Tuning a nanobody against a peptidase U32 C-terminal domain

The target is a peptidase family U32 C-terminal domain-containing protein from Bacillales.

Target sequence: MFGIHGKKTTFDFAGLVLHYDEKKQIVTLQQRNFFKQGDEVEFFGPEIENFTCKIETIWDEKGNELDAARHPLQIVKFKLDQKVYPSNMMRKGK

Starting nanobody, numbered sequentially rather than by an antibody scheme: EVQLVESGGGLVQAGGSLRLSCVASGIIIEYRLLAWYRQPPGNERDWVATIDENSIYIADSVKGRFTVSRDNAKNTLYLQMNSLEPEDTATYYCWDNKAKIWGQGTLVTVSS

All structures and effects on binding here are computed, not measured.

What happens with the nanobody mutations I29V in CDR1 and A99S in CDR3, where neither original residue keeps a contact with the target?

Prediction: The variant is expected to be a stronger binder and becomes the running best. V29 and S99 make no lasting contact either, so the interface does not explain the gain.

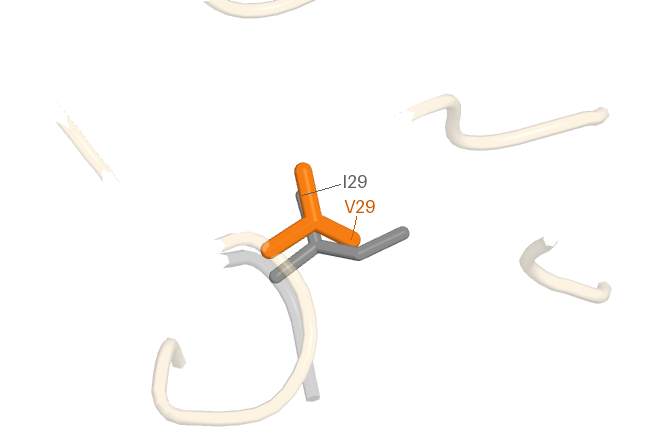
I29V, with the old side chain gray and the new one orange; target residues, blue in close-ups, are too distant to appear. The close-ups each come from a single predicted structure, whose polar contacts are dashed; the text counts only contacts that most of the models share.

What about E53D and N54W in CDR2, where E53 has no stable partner and N54 grazes target T10?

Prediction: The modelled interaction gets weaker. W54 rests against target K8 and T10, but added contact need not be favorable, and either mutation could be responsible.

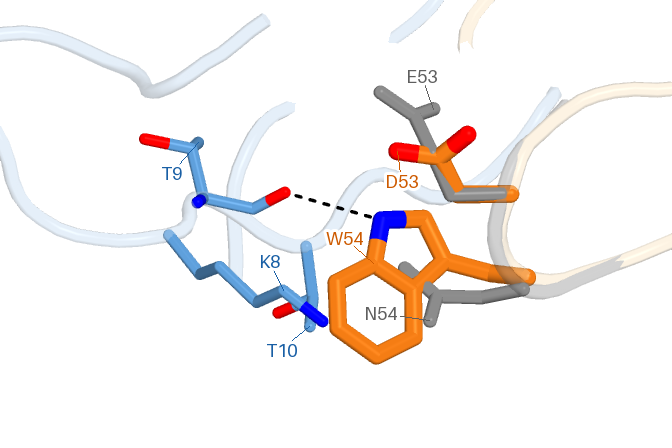
N54W and E53D with target K8, T9 and T10.

How does the running best respond to E30R in CDR1 and T50F in CDR2? E30 holds no contact, and T50 only brushes target M89.

Prediction: The pair is predicted to boost binding and joins I29V and A99S in the running best. F50 nestles against target F13, F44 and M89, while R30 finds no regular partner. The ring probably fills a hydrophobic patch that threonine hardly reaches, though its effect is not isolated from E30R.

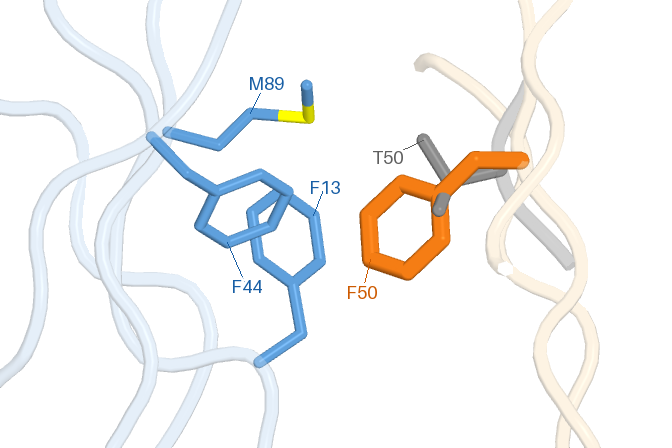
T50F with target F13, F44 and M89.

What do L33I in CDR1 and K100F in CDR3 do? L33 lies against target F44, while K100 hydrogen-bonds to target N50 and the backbone of G45 and I48.

Prediction: They are predicted to be strongly deleterious. No reliable bound arrangement emerges. Phenylalanine's side chain cannot donate lysine's hydrogen bonds, which may contribute.

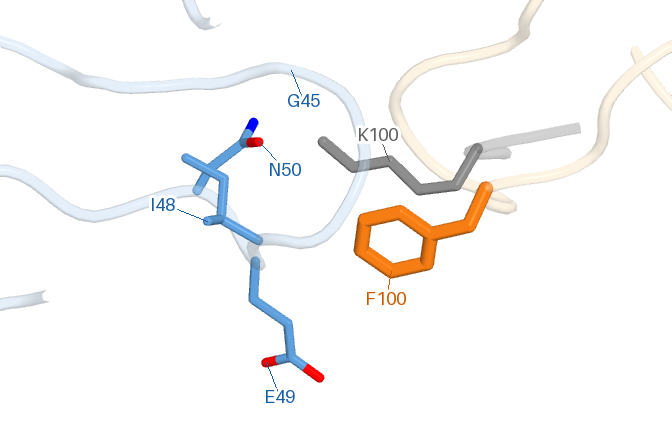
K100F with target G45, I48, E49 and N50.

What if N54S, at the light contact with target T10, accompanies K98D, at a CDR3 position with no lasting contact?

Prediction: The variant is expected to be a weaker binder. Neither new residue engages the target, leaving the cause unclear, although the charge reversal is a candidate.

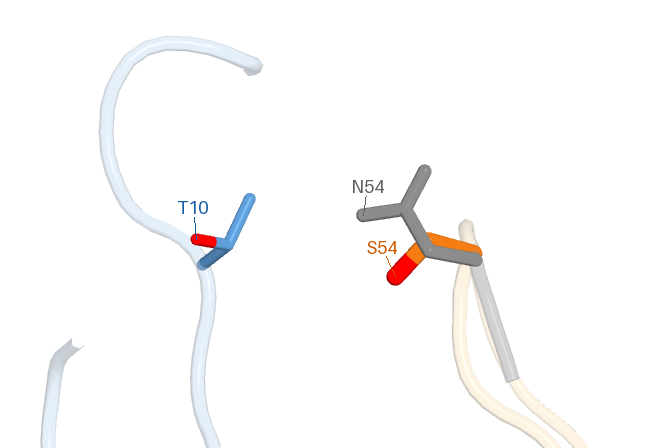
N54S with target T10.

And if N54S, again beside target T10, comes with Y31T, at a CDR1 position without a stable partner?

Prediction: This pair is predicted to be neutral, and the running best stays. Neither S54 nor T31 holds a contact. The light touch on T10 seems dispensable, which points toward K98D as the previous variant's problem.

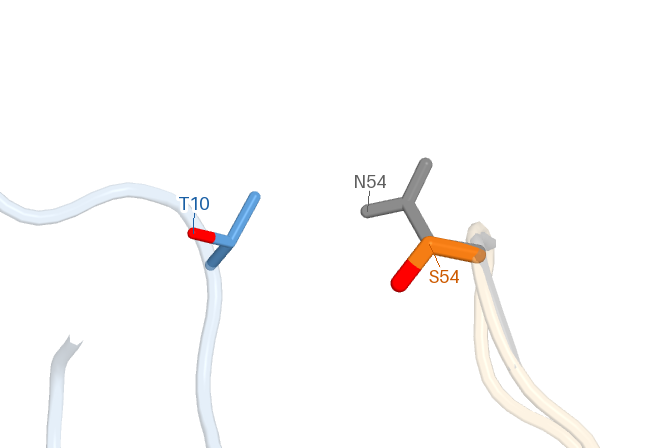
N54S beside target T10.

What follows from L33Y and the CDR2 mutation Y57K, where the original residues lean on target F44 and F13, respectively?

Prediction: The modelled interaction gets much weaker, with no dependable placement of the nanobody. Adding a hydroxyl and a positive charge beside aromatic target residues may be costly.

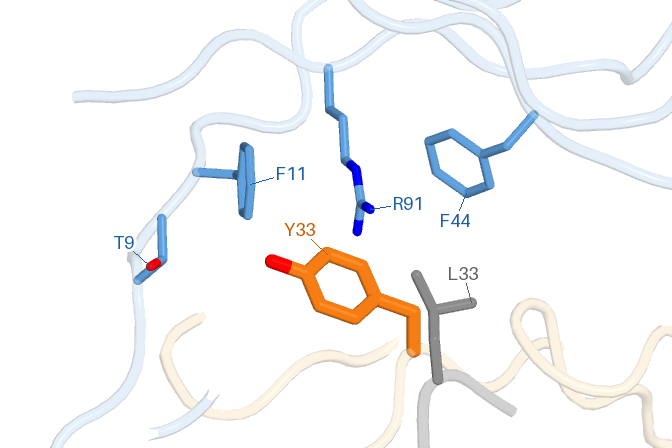
L33Y with target T9, F11, F44 and R91.

How about Y57A and K100Y, changing the ring against target F13 and the lysine bonded to target G45, I48 and N50?

Prediction: They are predicted to diminish binding greatly. A57 still touches F13, while Y100 meets target E49 and hydrogen-bonds to the N50 backbone. Binder D52 gains a salt bridge to target R91, and binder N97 a hydrogen bond to N50. These additions apparently cannot replace what is lost, plausibly the lysine's hold on the loop backbone.

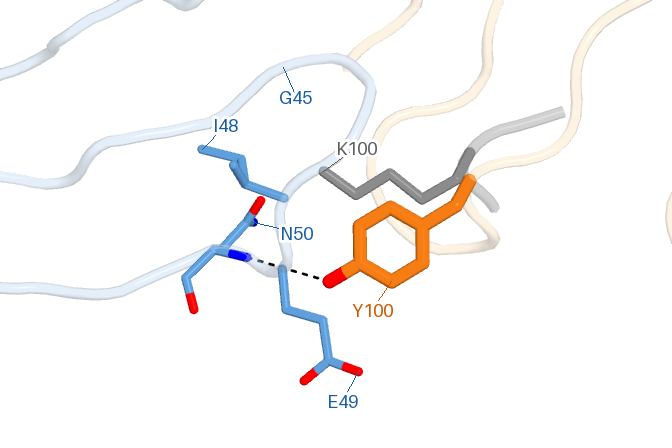
K100Y with target G45, I48, E49 and N50.

What comes of F50L and Y57T, replacing one ring that touches target F13, F44 and M89 and another that touches F13?

Prediction: The pair is predicted to weaken binding. Both smaller residues keep the same partners, but perhaps cover them less fully.

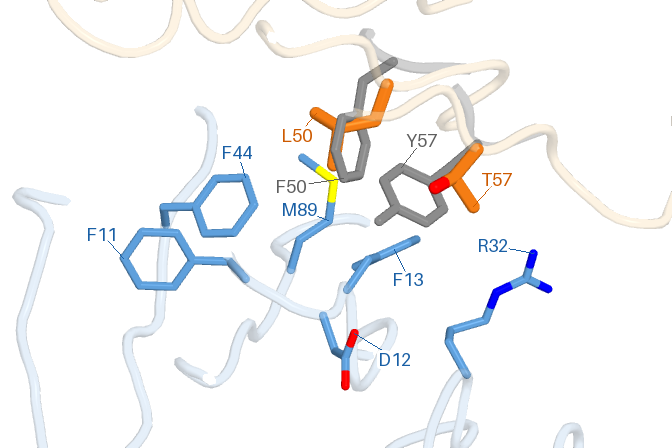
F50L and Y57T with target residues including F13, F44 and M89.

What about N97V and K100I in CDR3? N97 sits against target F44, and K100 bonds to target G45, I48 and N50.

Prediction: The variant is expected to be a far weaker binder, and no trustworthy complex results. Both replacements lack polar side-chain groups, which this target loop may need in a partner.

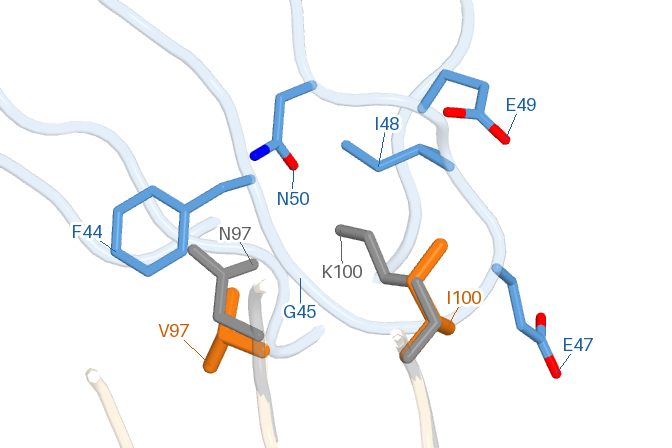
K100I and N97V laid onto the earlier design's pose, with target residues including F44, G45, I48 and N50.

How do N54R and K100L fare, altering the slight contact with target T10 and the hydrogen bonds to target G45, I48 and N50?

Prediction: They are predicted to be highly deleterious, leaving the binding geometry uncertain. Leucine offers hydrocarbon but no charged tip, again suggesting that lysine's amino group matters.

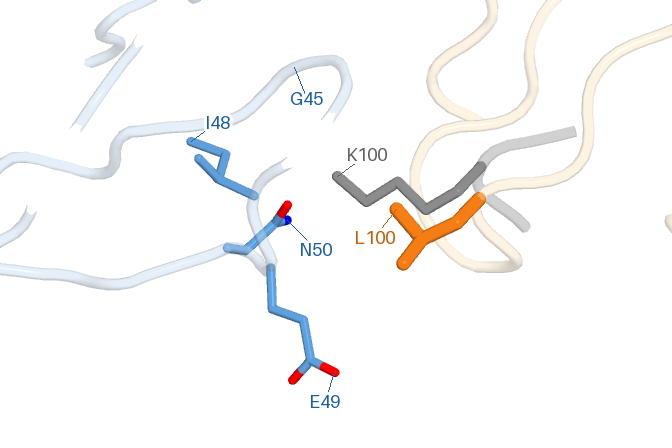
K100L with target G45, I48, E49 and N50.

What happens when L33F and Y57R replace the residues resting on target F44 and F13?

Prediction: The modelled interaction gets far weaker. F33 reaches target F44 and M89, and R57 stays against F13. However, binder F50 loses F44, and binder Y37 and I58 lose their hydrogen bonds to target S87 and R32, suggesting a wider shift in the interface.

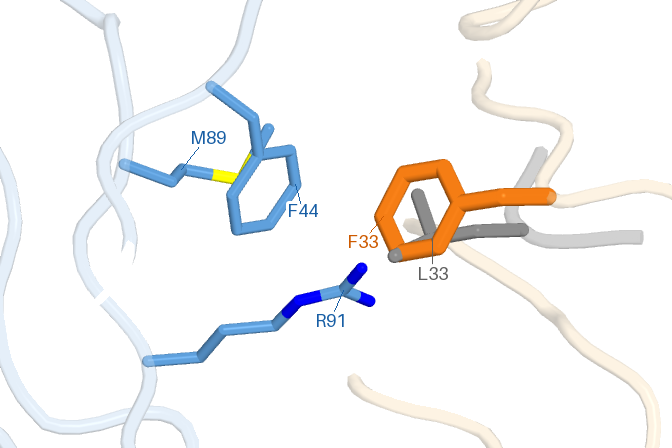
L33F with target F44, M89 and R91.

What about L33I and Y57F, at those same contacts with target F44 and F13?

Prediction: These are predicted to diminish binding. F57 keeps its contact with F13, but I33 only skims target F44 and R91. Isoleucine branches closer to the backbone and may fit less well, though the missing tyrosine hydroxyl could also count.

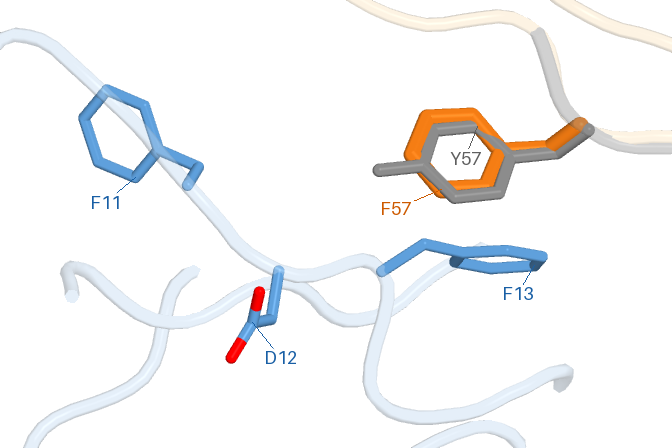
Y57F with target F11, D12 and F13.

What results from Y57T and K100F, changing the residue on target F13 and the one bonded to target G45, I48 and N50?

Prediction: The pair is predicted to weaken binding sharply, and the nanobody finds no convincing position. Y57T also appears in the milder loss with F50L, so K100F is the likelier main cause.

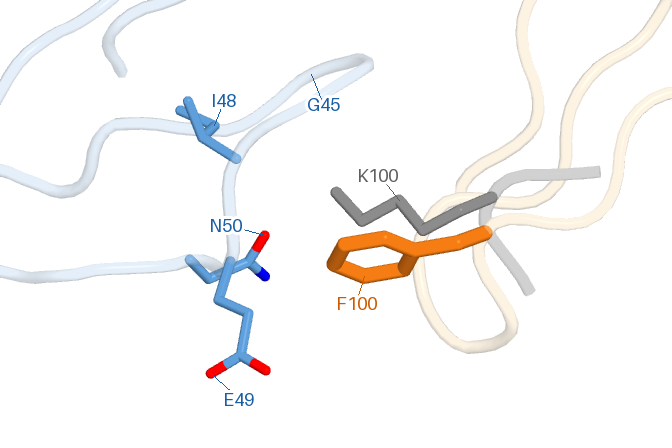
K100F near target G45, I48, E49 and N50.

What do I58D in CDR2 and W95Q in CDR3 do? The I58 backbone hydrogen-bonds to target R32, and W95 covers target G45 and P46.

Prediction: The variant is expected to be a weaker binder. D58 keeps the backbone bond, while Q95 touches only P46. Binder N97 gains a hydrogen bond to the G45 backbone, but binder Y37 loses its bond to target S87. Tryptophan's broad face may suit this glycine-proline stretch better.

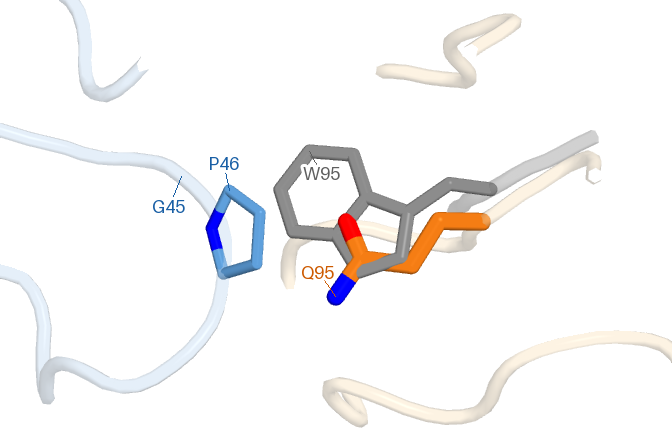
W95Q with target G45 and P46.

What if L33F is paired with Y57A, at the positions facing target F44 and F13?

Prediction: The combination is predicted to be neutral and is not carried forward. F33 contacts target F44 and M89, binder F50 loses F44, and A57 still meets F13. Only residue 57 distinguishes this from the L33F and Y57R variant, so arginine appears far less welcome there than alanine, at least alongside F33.

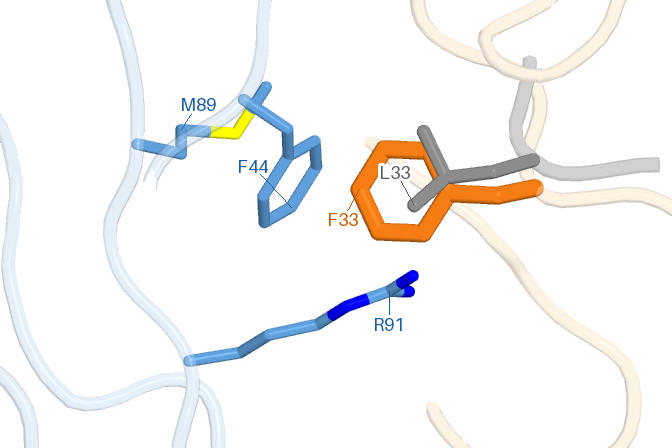
L33F near target F44, M89 and R91.

How do Y57F and N97V fare, where the original residues touch target F13 and F44, respectively?

Prediction: They are predicted to be strongly deleterious, with no reliable complex to inspect. Y57F accompanies a smaller loss when paired with L33I, so suspicion falls on N97V, perhaps through lost polarity or an altered CDR3 shape.

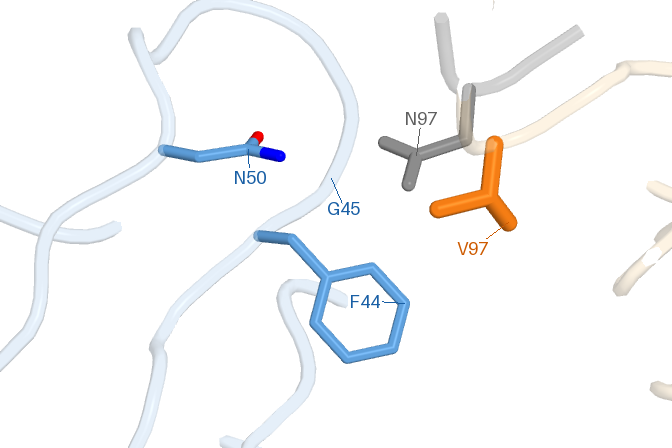
N97V with target F44, G45 and N50.

The overall best design carries I29V, E30R, T50F and A99S. It is expected to be a much stronger binder than the start, with moderate confidence in its modelled interface.

Final sequence: EVQLVESGGGLVQAGGSLRLSCVASGIIVRYRLLAWYRQPPGNERDWVAFIDENSIYIADSVKGRFTVSRDNAKNTLYLQMNSLEPEDTATYYCWDNKSKIWGQGTLVTVSS

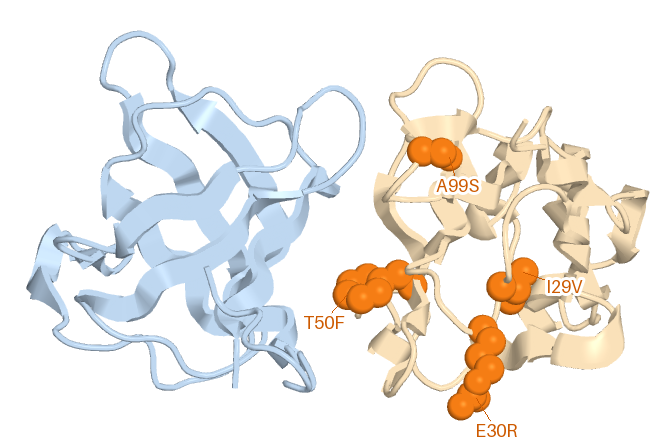
The final complex, with the target pale blue, the binder pale orange and the mutated side chains as orange spheres.

The predictions favor a binder that covers the target's hydrophobic F13, F44 and M89, using phenylalanine at 50, leucine at 33 and the framework's W47. Tyrosine suits binder position 57, although the F33 and A57 combination does about as well. Along the target loop from G45 to N50, they favor a broad ring at binder position 95, asparagine at 97 and a hydrogen-bonding lysine at 100. Binder Y37 and W102 add contacts with target P46, while the I58 backbone bonds to target R32.

They argue against a positive charge at 57, valine at 97 and, most consistently, an aliphatic or aromatic replacement for K100. Since the mutations come in pairs, these preferences for individual residues remain inferences.